Side-chain choices for an antibody against ribosomal protein uL30

This site asks an antibody to handle two kinds of surface at once: a helical face rich in alanine, valine and methionine, and an N-terminal loop crowded with charged residues. The target is bacterial uL30, a protein of the large ribosomal subunit, and the binder is an antibody Fv. All the structures and binding effects described here are computed, not measured.

Target sequence: MPKKKTKEKSLVVTWKRSAIGRKEDQKATIAALGLRRLNQTVVVPDNEVTQGMIKKVEHLVEVTNG

Starting Fv: VH: EVQLVQSGAEVKKPGSSVKVSCKASGGTFQAFNISWVRQAPGQGLEWMGVIILVLGTTNYAQKFQGRVTITADESTSTAYMELSSLRSEDTAVYYCARYLVDTGGFDYWGQGTLVTVSS VL: NFMLTQPHSVSESPGKTVTISCTRSSQSIDDSHVQWYQQRPGSAPTTVIYEGDKRPSGVPDRFSGSIDSSSNSASLTISGLKTEDEADYYCQSQDSSLNQAVFGGGTKLTVL

Predicted structure:
Amino acid sequence: MPKKKTKEKSLVVTWKRSAIGRKEDQKATIAALGLRRLNQTVVVPDNEVTQGMIKKVEHLVEVTNG
Amino acid sequence: EVQLVQSGAEVKKPGSSVKVSCKASGGTFQAFNISWVRQAPGQGLEWMGVIILVLGTTNYAQKFQGRVTITADESTSTAYMELSSLRSEDTAVYYCARYLVDTGGFDYWGQGTLVTVSS
Amino acid sequence: NFMLTQPHSVSESPGKTVTISCTRSSQSIDDSHVQWYQQRPGSAPTTVIYEGDKRPSGVPDRFSGSIDSSSNSASLTISGLKTEDEADYYCQSQDSSLNQAVFGGGTKLTVL
Repeated sequence: MPKKKTKEKSLVVTWKRSAIGRKEDQKATIAALGLRRLNQTVVVPDNEVTQGMIKKVEHLVEVTNG
Repeated sequence: EVQLVQSGAEVKKPGSSVKVSCKASGGTFQAFNISWVRQAPGQGLEWMGVIILVLGTTNYAQKFQGRVTITADESTSTAYMELSSLRSEDTAVYYCARYLVDTGGFDYWGQGTLVTVSS
Repeated sequence: NFMLTQPHSVSESPGKTVTISCTRSSQSIDDSHVQWYQQRPGSAPTTVIYEGDKRPSGVPDRFSGSIDSSSNSASLTISGLKTEDEADYYCQSQDSSLNQAVFGGGTKLTVL
């Protein structure tokens, strides 16, 4: 499938490590990003909100540019 | 299932303030982002602002900057929107809606709260 | 800082097809996802299309969305029109630099 050119304004976030046993704010942040299952990938805009969310869970996710 | 239930209709005088509540259920409230959107009679939808609960940050439309305050109380799973210095032009139905950062849209809406500003 | 422009009203007969346009005034329509909401009189909006062309569960497949990069616009198409489709329809997109939602002006659909 040809990729939609959202330029460099998107982040591809993959949930790699379980939040089981983590603080509630980290679990809530995974949910706020739209991640529901391990190894799920979401595409989010690259802005101060999504960057702040990713920072809170940077040890649980892998991030690439869209 | 996520539900957003808002407080009842209000009648206010010009110059006063109104605070509308939006109680959330059916999810993890801290994971919600709550936006407020209003609709004047016969008019379209107008975005007012959002609170990002996991970050504790807010963002307001320039038109409302200085008059709107969006807050939340996690213990009651309730978001609030307060609009000050009310004018007749603020007469509208006020909606809360859950904002999704991945889609950029709103998947659940409250039922709306009519605020009437008249002398 | 952009606007989304919709026709004020559209109408068509039951069983026919309508298309409602949503034109972005500046920067590319492709920079952010486009949502479409249906609002019946006296009710809150509900999503009929998200991410340009996706339908939420429960929305009939006669609702479809598309993006036309060359005209910088999004479209909502409703085929097999039913009287229950009579409503106001709004497009919406994010201004990701300001992190703010932008709504189109709304389109009143009348089913004659």

H: and L: mark the antibody's heavy and light chains, and residues without a prefix belong to the target. Numbering is sequential along each chain and follows no antibody scheme.

In the starting model, CDR-H1 sets H:Gln30 and H:Ala31 against the helix around Ala28. From CDR-H2, H:Val54 bridges that helix and Met53, while H:Ile52 and H:Leu55 meet Val49. H:Val101 of CDR-H3 lies against Leu33, Thr50 and Met53, and L:Asn99 of CDR-L3 hydrogen-bonds to Asn47. Each step is made on the best design so far and compared with it.

Step 1. Should the binder carry H:L55I, its predicted affinity falls sharply. Leucine rests on Val49, Gly52 and Lys56, whereas the isoleucine variant cannot be placed reliably on the target. The two side chains are equal in size and similarly hydrophobic, so shape is the likely issue. Isoleucine branches closer to the backbone and may fit poorly over the space that Gly52 leaves on the helix. Leucine stays.

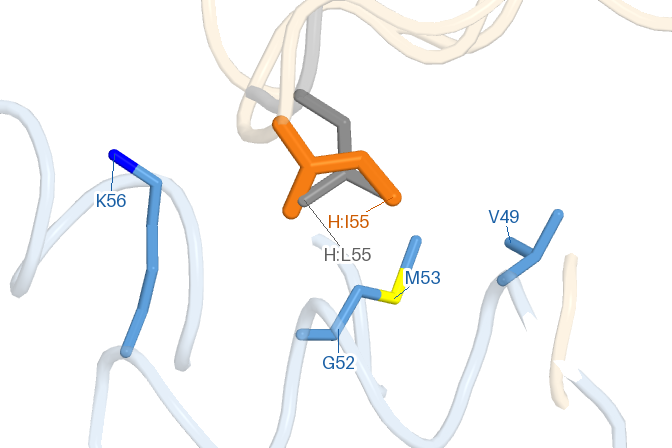
H:L55I beside Val49, Gly52, Met53 and Lys56, with the old side chain gray, the new one orange and target residues blue. In every panel, a dashed line is a polar contact in that particular model; the description keeps to bonds found in a majority of the models.

Step 2. When introduced into this binder, H:V54Y is predicted to impair binding severely. Valine nestles among Ala28, Thr29, Ala32 and Met53, and with tyrosine no dependable complex emerges. A spot between two helices probably has too little room for a phenol ring, and valine is kept.

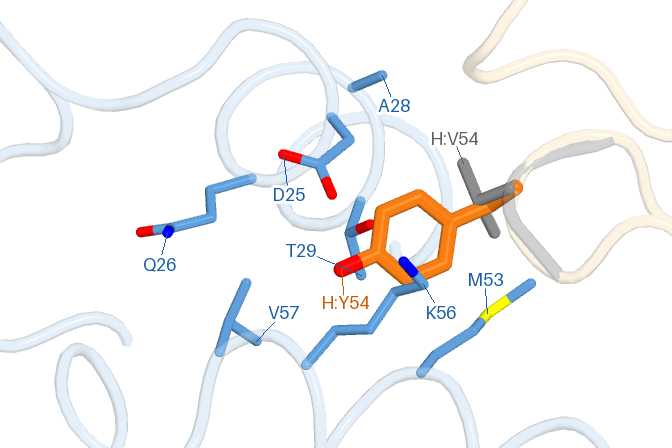
H:V54Y with target residues including Ala28, Thr29, Met53 and Lys56.

Step 3. In the presence of H:L55W and L:D30Q, modelled binding appears greatly diminished. Beforehand, H:Leu55 covers Val49, Gly52 and Lys56, while L:Asp30 in CDR-L1 only grazes Lys5. Afterwards the binding geometry is uncertain. Bulky tryptophan is the likelier culprit, given how sensitive that position is to isoleucine, but the two effects cannot be separated. Neither substitution is retained.

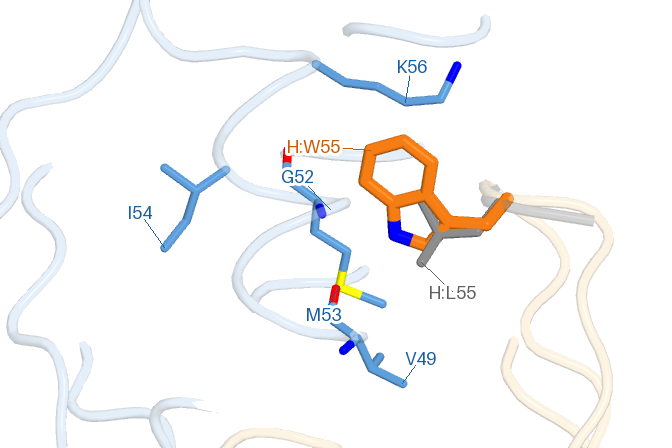
H:L55W near Val49, Gly52, Met53 and Lys56.

Step 4. Bearing H:A31N and L:D30T, the binder is expected to bind much less strongly. The methyl group of H:Ala31 sits against the target's Ala28, Ala31 and Ala32. The variant yields no trustworthy arrangement in which to follow this contact or the faint one between L:Asp30 and Lys5. An alanine patch offers an amide no side-chain hydrogen bonds, which could explain the loss, although the threonine may contribute. Both are dropped.

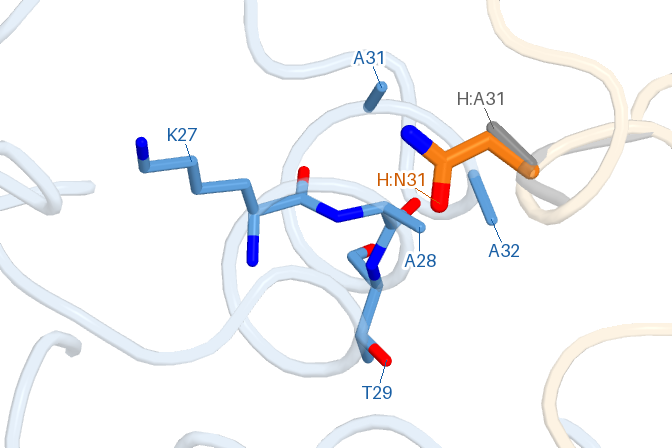
H:A31N facing the target's Ala28, Ala31 and Ala32.

Step 5. Note on H:V54H: predicted binding goes down steeply. Valine's contacts with Ala28, Thr29, Ala32 and Met53 give way to an unresolved interface. Histidine is smaller than tyrosine, but it still brings a rigid ring and polar atoms to a place that seems to suit a compact aliphatic group. Valine remains.

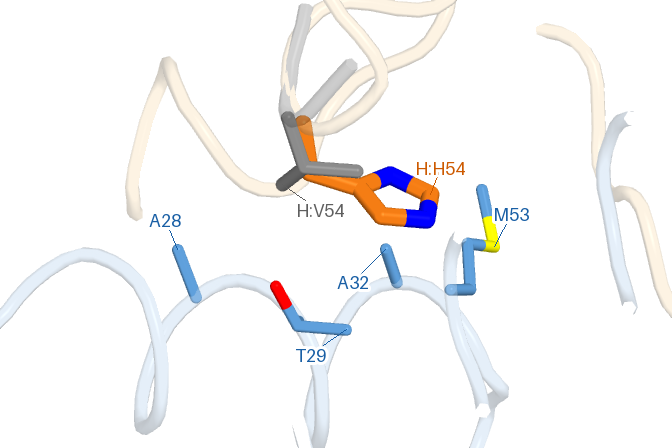
H:V54H among Ala28, Thr29, Ala32 and Met53.

Step 6. Should the binder carry H:L55Y, its computed affinity drops a long way. Leucine's seat on Val49, Gly52 and Lys56 has no clear counterpart, because the variant's placement is uncertain. Taken with isoleucine, this suggests that the surface needs leucine's particular outline more than general hydrophobic bulk. The starting Fv is still the best design so far.

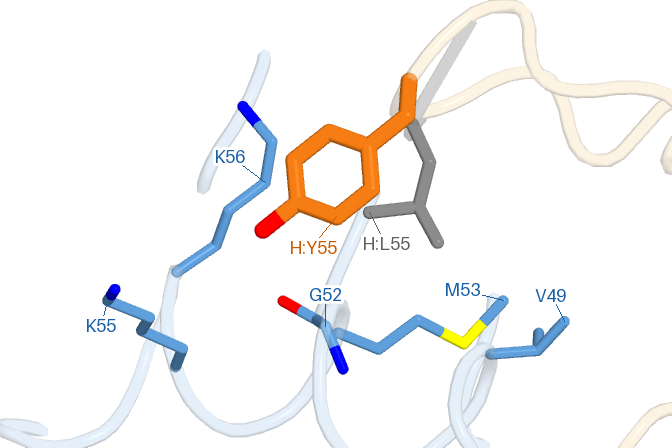
H:L55Y alongside Val49, Gly52, Lys55 and Lys56.

Step 7. When introduced together, L:D30Y and L:D31S improve predicted binding. The two aspartates only brush Lys5 and Lys7, respectively. L:Tyr30 lies along Lys5, Thr6 and Lys7, and its backbone hydrogen-bonds to the backbone of Lys7, while L:Ser31 lightly touches Thr6 and Glu8.

Aspartate looks like a natural partner for lysine, but exposed charge pairs often gain little in water, and lysine also has a hydrocarbon stem on which a ring can rest. Losing an acid near Glu8 may help too, so the credit belongs to the pair. Both are carried forward.

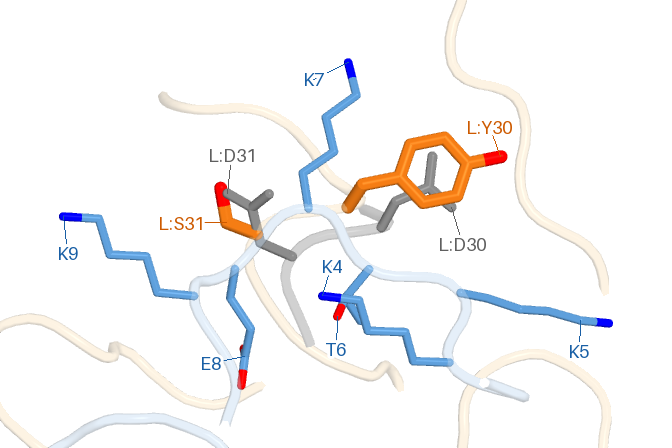
L:D30Y and L:D31S beside the target segment from Lys4 to Lys9.

Step 8. In the presence of H:A31R, computed binding appears far weaker. Alanine fits closely against the target's Ala28, Ala31 and Ala32, and the arginine variant has no well-defined docking. A long, charged side chain presumably cannot fit where methyl groups meet, and it would be costly to strip of water. Alanine is kept.

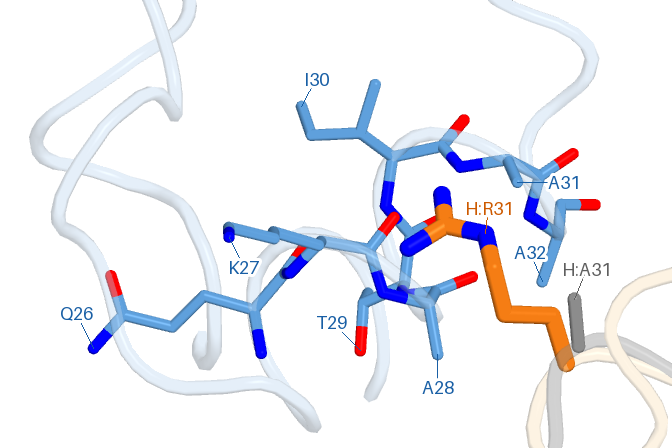
H:A31R with the target helix from Gln26 to Ala32.

Step 9. Bearing the L:Y30W substitution, the binder is predicted to bind more strongly. Tyrosine runs along Lys5 to Lys7 with a backbone hydrogen bond, whereas tryptophan in this model leans on Lys4 instead. A broad indole ring is generally a good partner for lysine, which may be the reason, but the contacts alone do not account for the gain. L:Trp30 joins L:Ser31 in the best design so far.

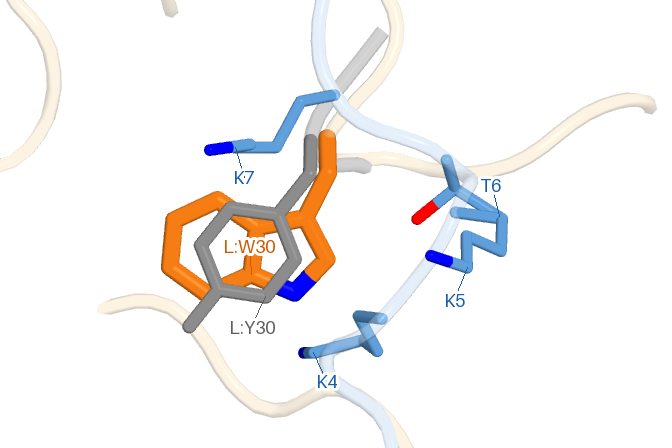
L:Y30W next to Lys4, Lys5, Thr6 and Lys7.

Step 10. Note on H:Q30R: modelled binding goes down by a wide margin. Glutamine and arginine both rest against Ala28, so the contacts leave this result unexplained. With Glu24 and Asp25 nearby, a positive charge might seem attractive, yet no salt bridge appears in the model. Glutamine stays.

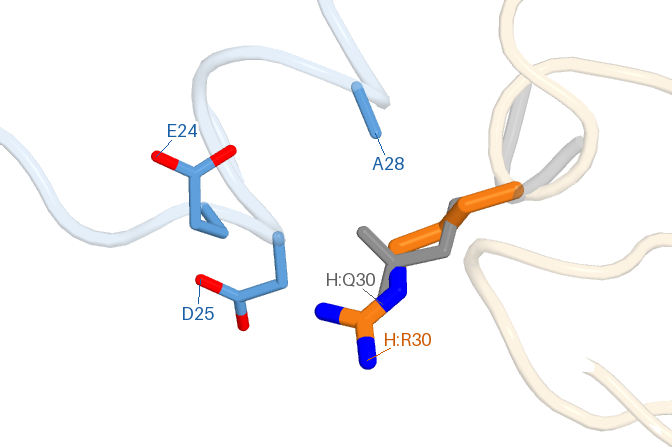
H:Q30R near Glu24, Asp25 and Ala28.

Step 11. Should the binder carry H:V54Q and H:L55A, its affinity is expected to fall heavily. Valine and leucine together span both helices, from Ala28 and Ala32 across to Val49 and Lys56, and without them no convincing complex is found. Glutamine puts a polar group into a largely nonpolar spot, and alanine removes most of leucine's contact surface. Either could be responsible, and neither is kept.

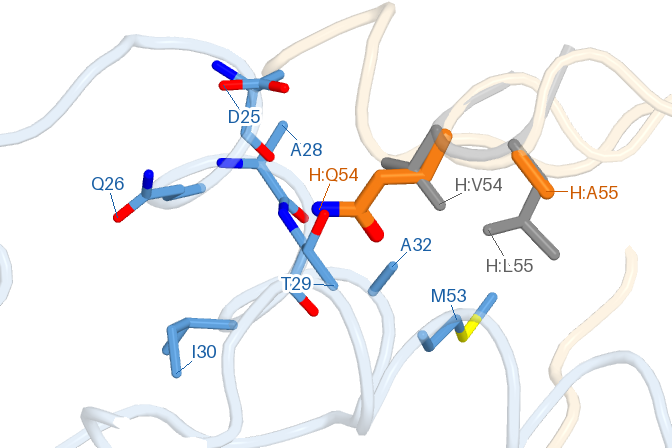
H:V54Q and H:L55A with Ala28, Thr29, Ala32 and Met53.

Step 12. When introduced into this binder, H:A31Y greatly impairs predicted binding. The snug contact with the target's Ala28, Ala31 and Ala32 is replaced by a placement too uncertain to interpret. Tyrosine is uncharged yet fares badly, as arginine does, which points toward size as the shared problem. Alanine is retained.

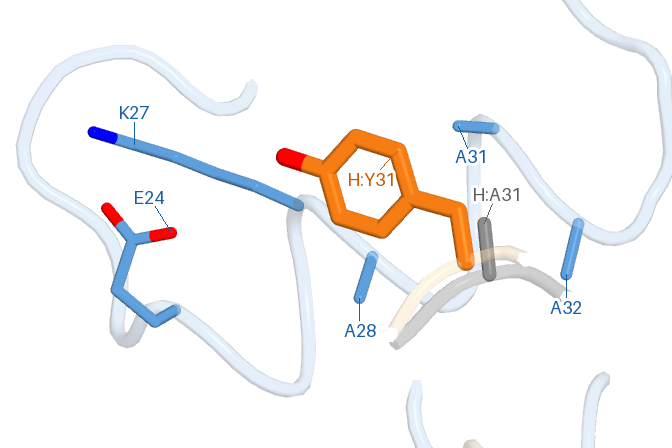
H:A31Y beside the target's Lys27, Ala28, Ala31 and Ala32.

Step 13. In the presence of H:A31K, binding appears much reduced in the prediction. Alanine's fit on the same alanine patch again gives way to an ill-defined complex, and lysine is set aside. Even a flexible chain seems unable to bend out of the way. Asparagine, arginine, tyrosine and lysine differ chemically, but all are larger than alanine.

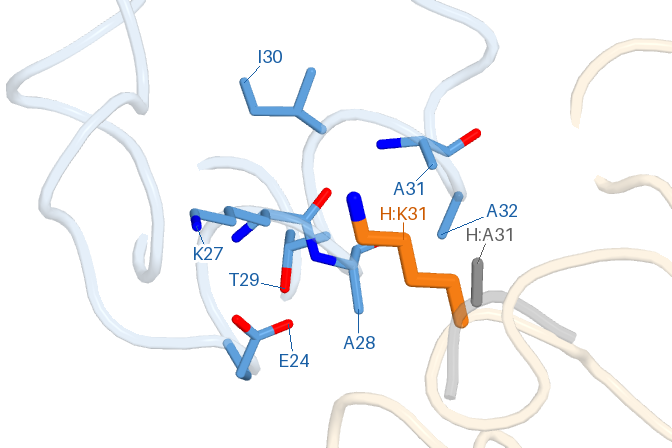
H:A31K with the target's Glu24, Ala28, Ala31 and Ala32.

Step 14. Bearing H:V54Y and H:D102P, the binder is computed to bind far less strongly. H:Val54 normally sits between the helices, while H:Asp102 in CDR-H3 skims Val43, Val44 and Pro45. The variant gives no reliable contacts for either position. Since the tyrosine causes a large loss alone in step 2, this pair says little about proline. Both are discarded.

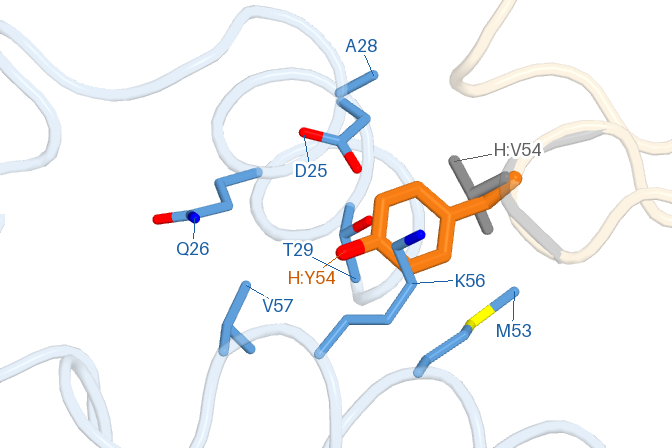
H:V54Y with Asp25, Ala28, Thr29, Met53 and Val57.

Step 15. Note on H:D102V: predicted binding goes up. Aspartate makes glancing contact with Val43, Val44 and Pro45, and valine makes similarly light contact with Leu33, Gly34, Val43 and Val44. With no tight new packing, the likely benefit is the removal of a charge from nonpolar surroundings, where a carboxylate loses water without gaining a partner. Valine is kept.

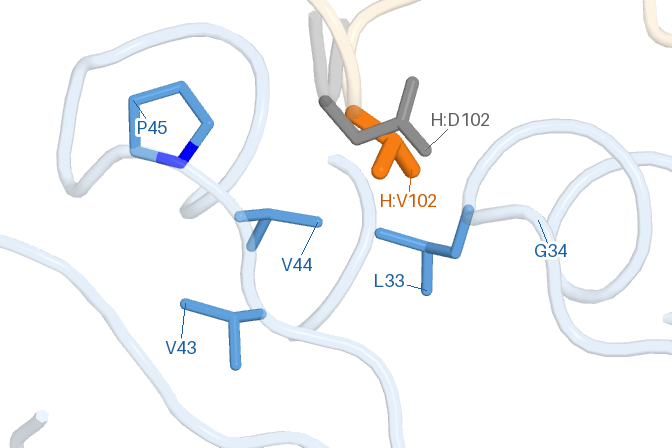
H:D102V near Leu33, Gly34, Val43, Val44 and Pro45.

The best design overall carries H:D102V, L:D30W and L:D31S relative to the start. It is predicted to bind far better, and its interface is modelled with confidence.

Final Fv: VH: EVQLVQSGAEVKKPGSSVKVSCKASGGTFQAFNISWVRQAPGQGLEWMGVIILVLGTTNYAQKFQGRVTITADESTSTAYMELSSLRSEDTAVYYCARYLVVTGGFDYWGQGTLVTVSS VL: NFMLTQPHSVSESPGKTVTISCTRSSQSIWSSHVQWYQQRPGSAPTTVIYEGDKRPSGVPDRFSGSIDSSSNSASLTISGLKTEDEADYYCQSQDSSLNQAVFGGGTKLTVL

In this model, L:Trp30 lies along Lys4, Lys5 and Thr6 and makes a main-chain hydrogen bond with Lys7. L:Ser31 pairs its backbone with that of Glu8, L:His33 rests on Thr6, and L:Ser96 hydrogen-bonds to Glu8. The heavy chain keeps its hold on the helices, with a backbone hydrogen bond now linking H:Val54 and Lys56.

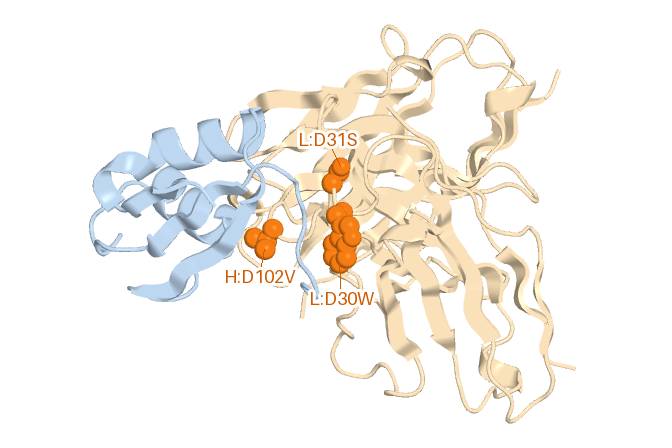
The whole final complex, with the target pale blue, the binder pale orange and the side chains from H:D102V, L:D30W and L:D31S as orange spheres.

On the helical face, the predictions favor closely fitting aliphatic side chains: a tiny H:Ala31 against the alanine patch, a compact H:Val54 between the helices and H:Leu55 over Gly52, where even isoleucine fares badly. H:Ile52, H:Val101 and the hydrogen bond from L:Asn99 support this core, though none is varied here. Around it, they favor glutamine over arginine at H:30, valine over aspartate at H:102, and a large aromatic at L:30 with serine beside it along the lysine-rich loop. They argue against rings or long polar side chains at H:31, H:54 and, for rings, H:55, and against choosing a charge simply because the opposite one lies nearby.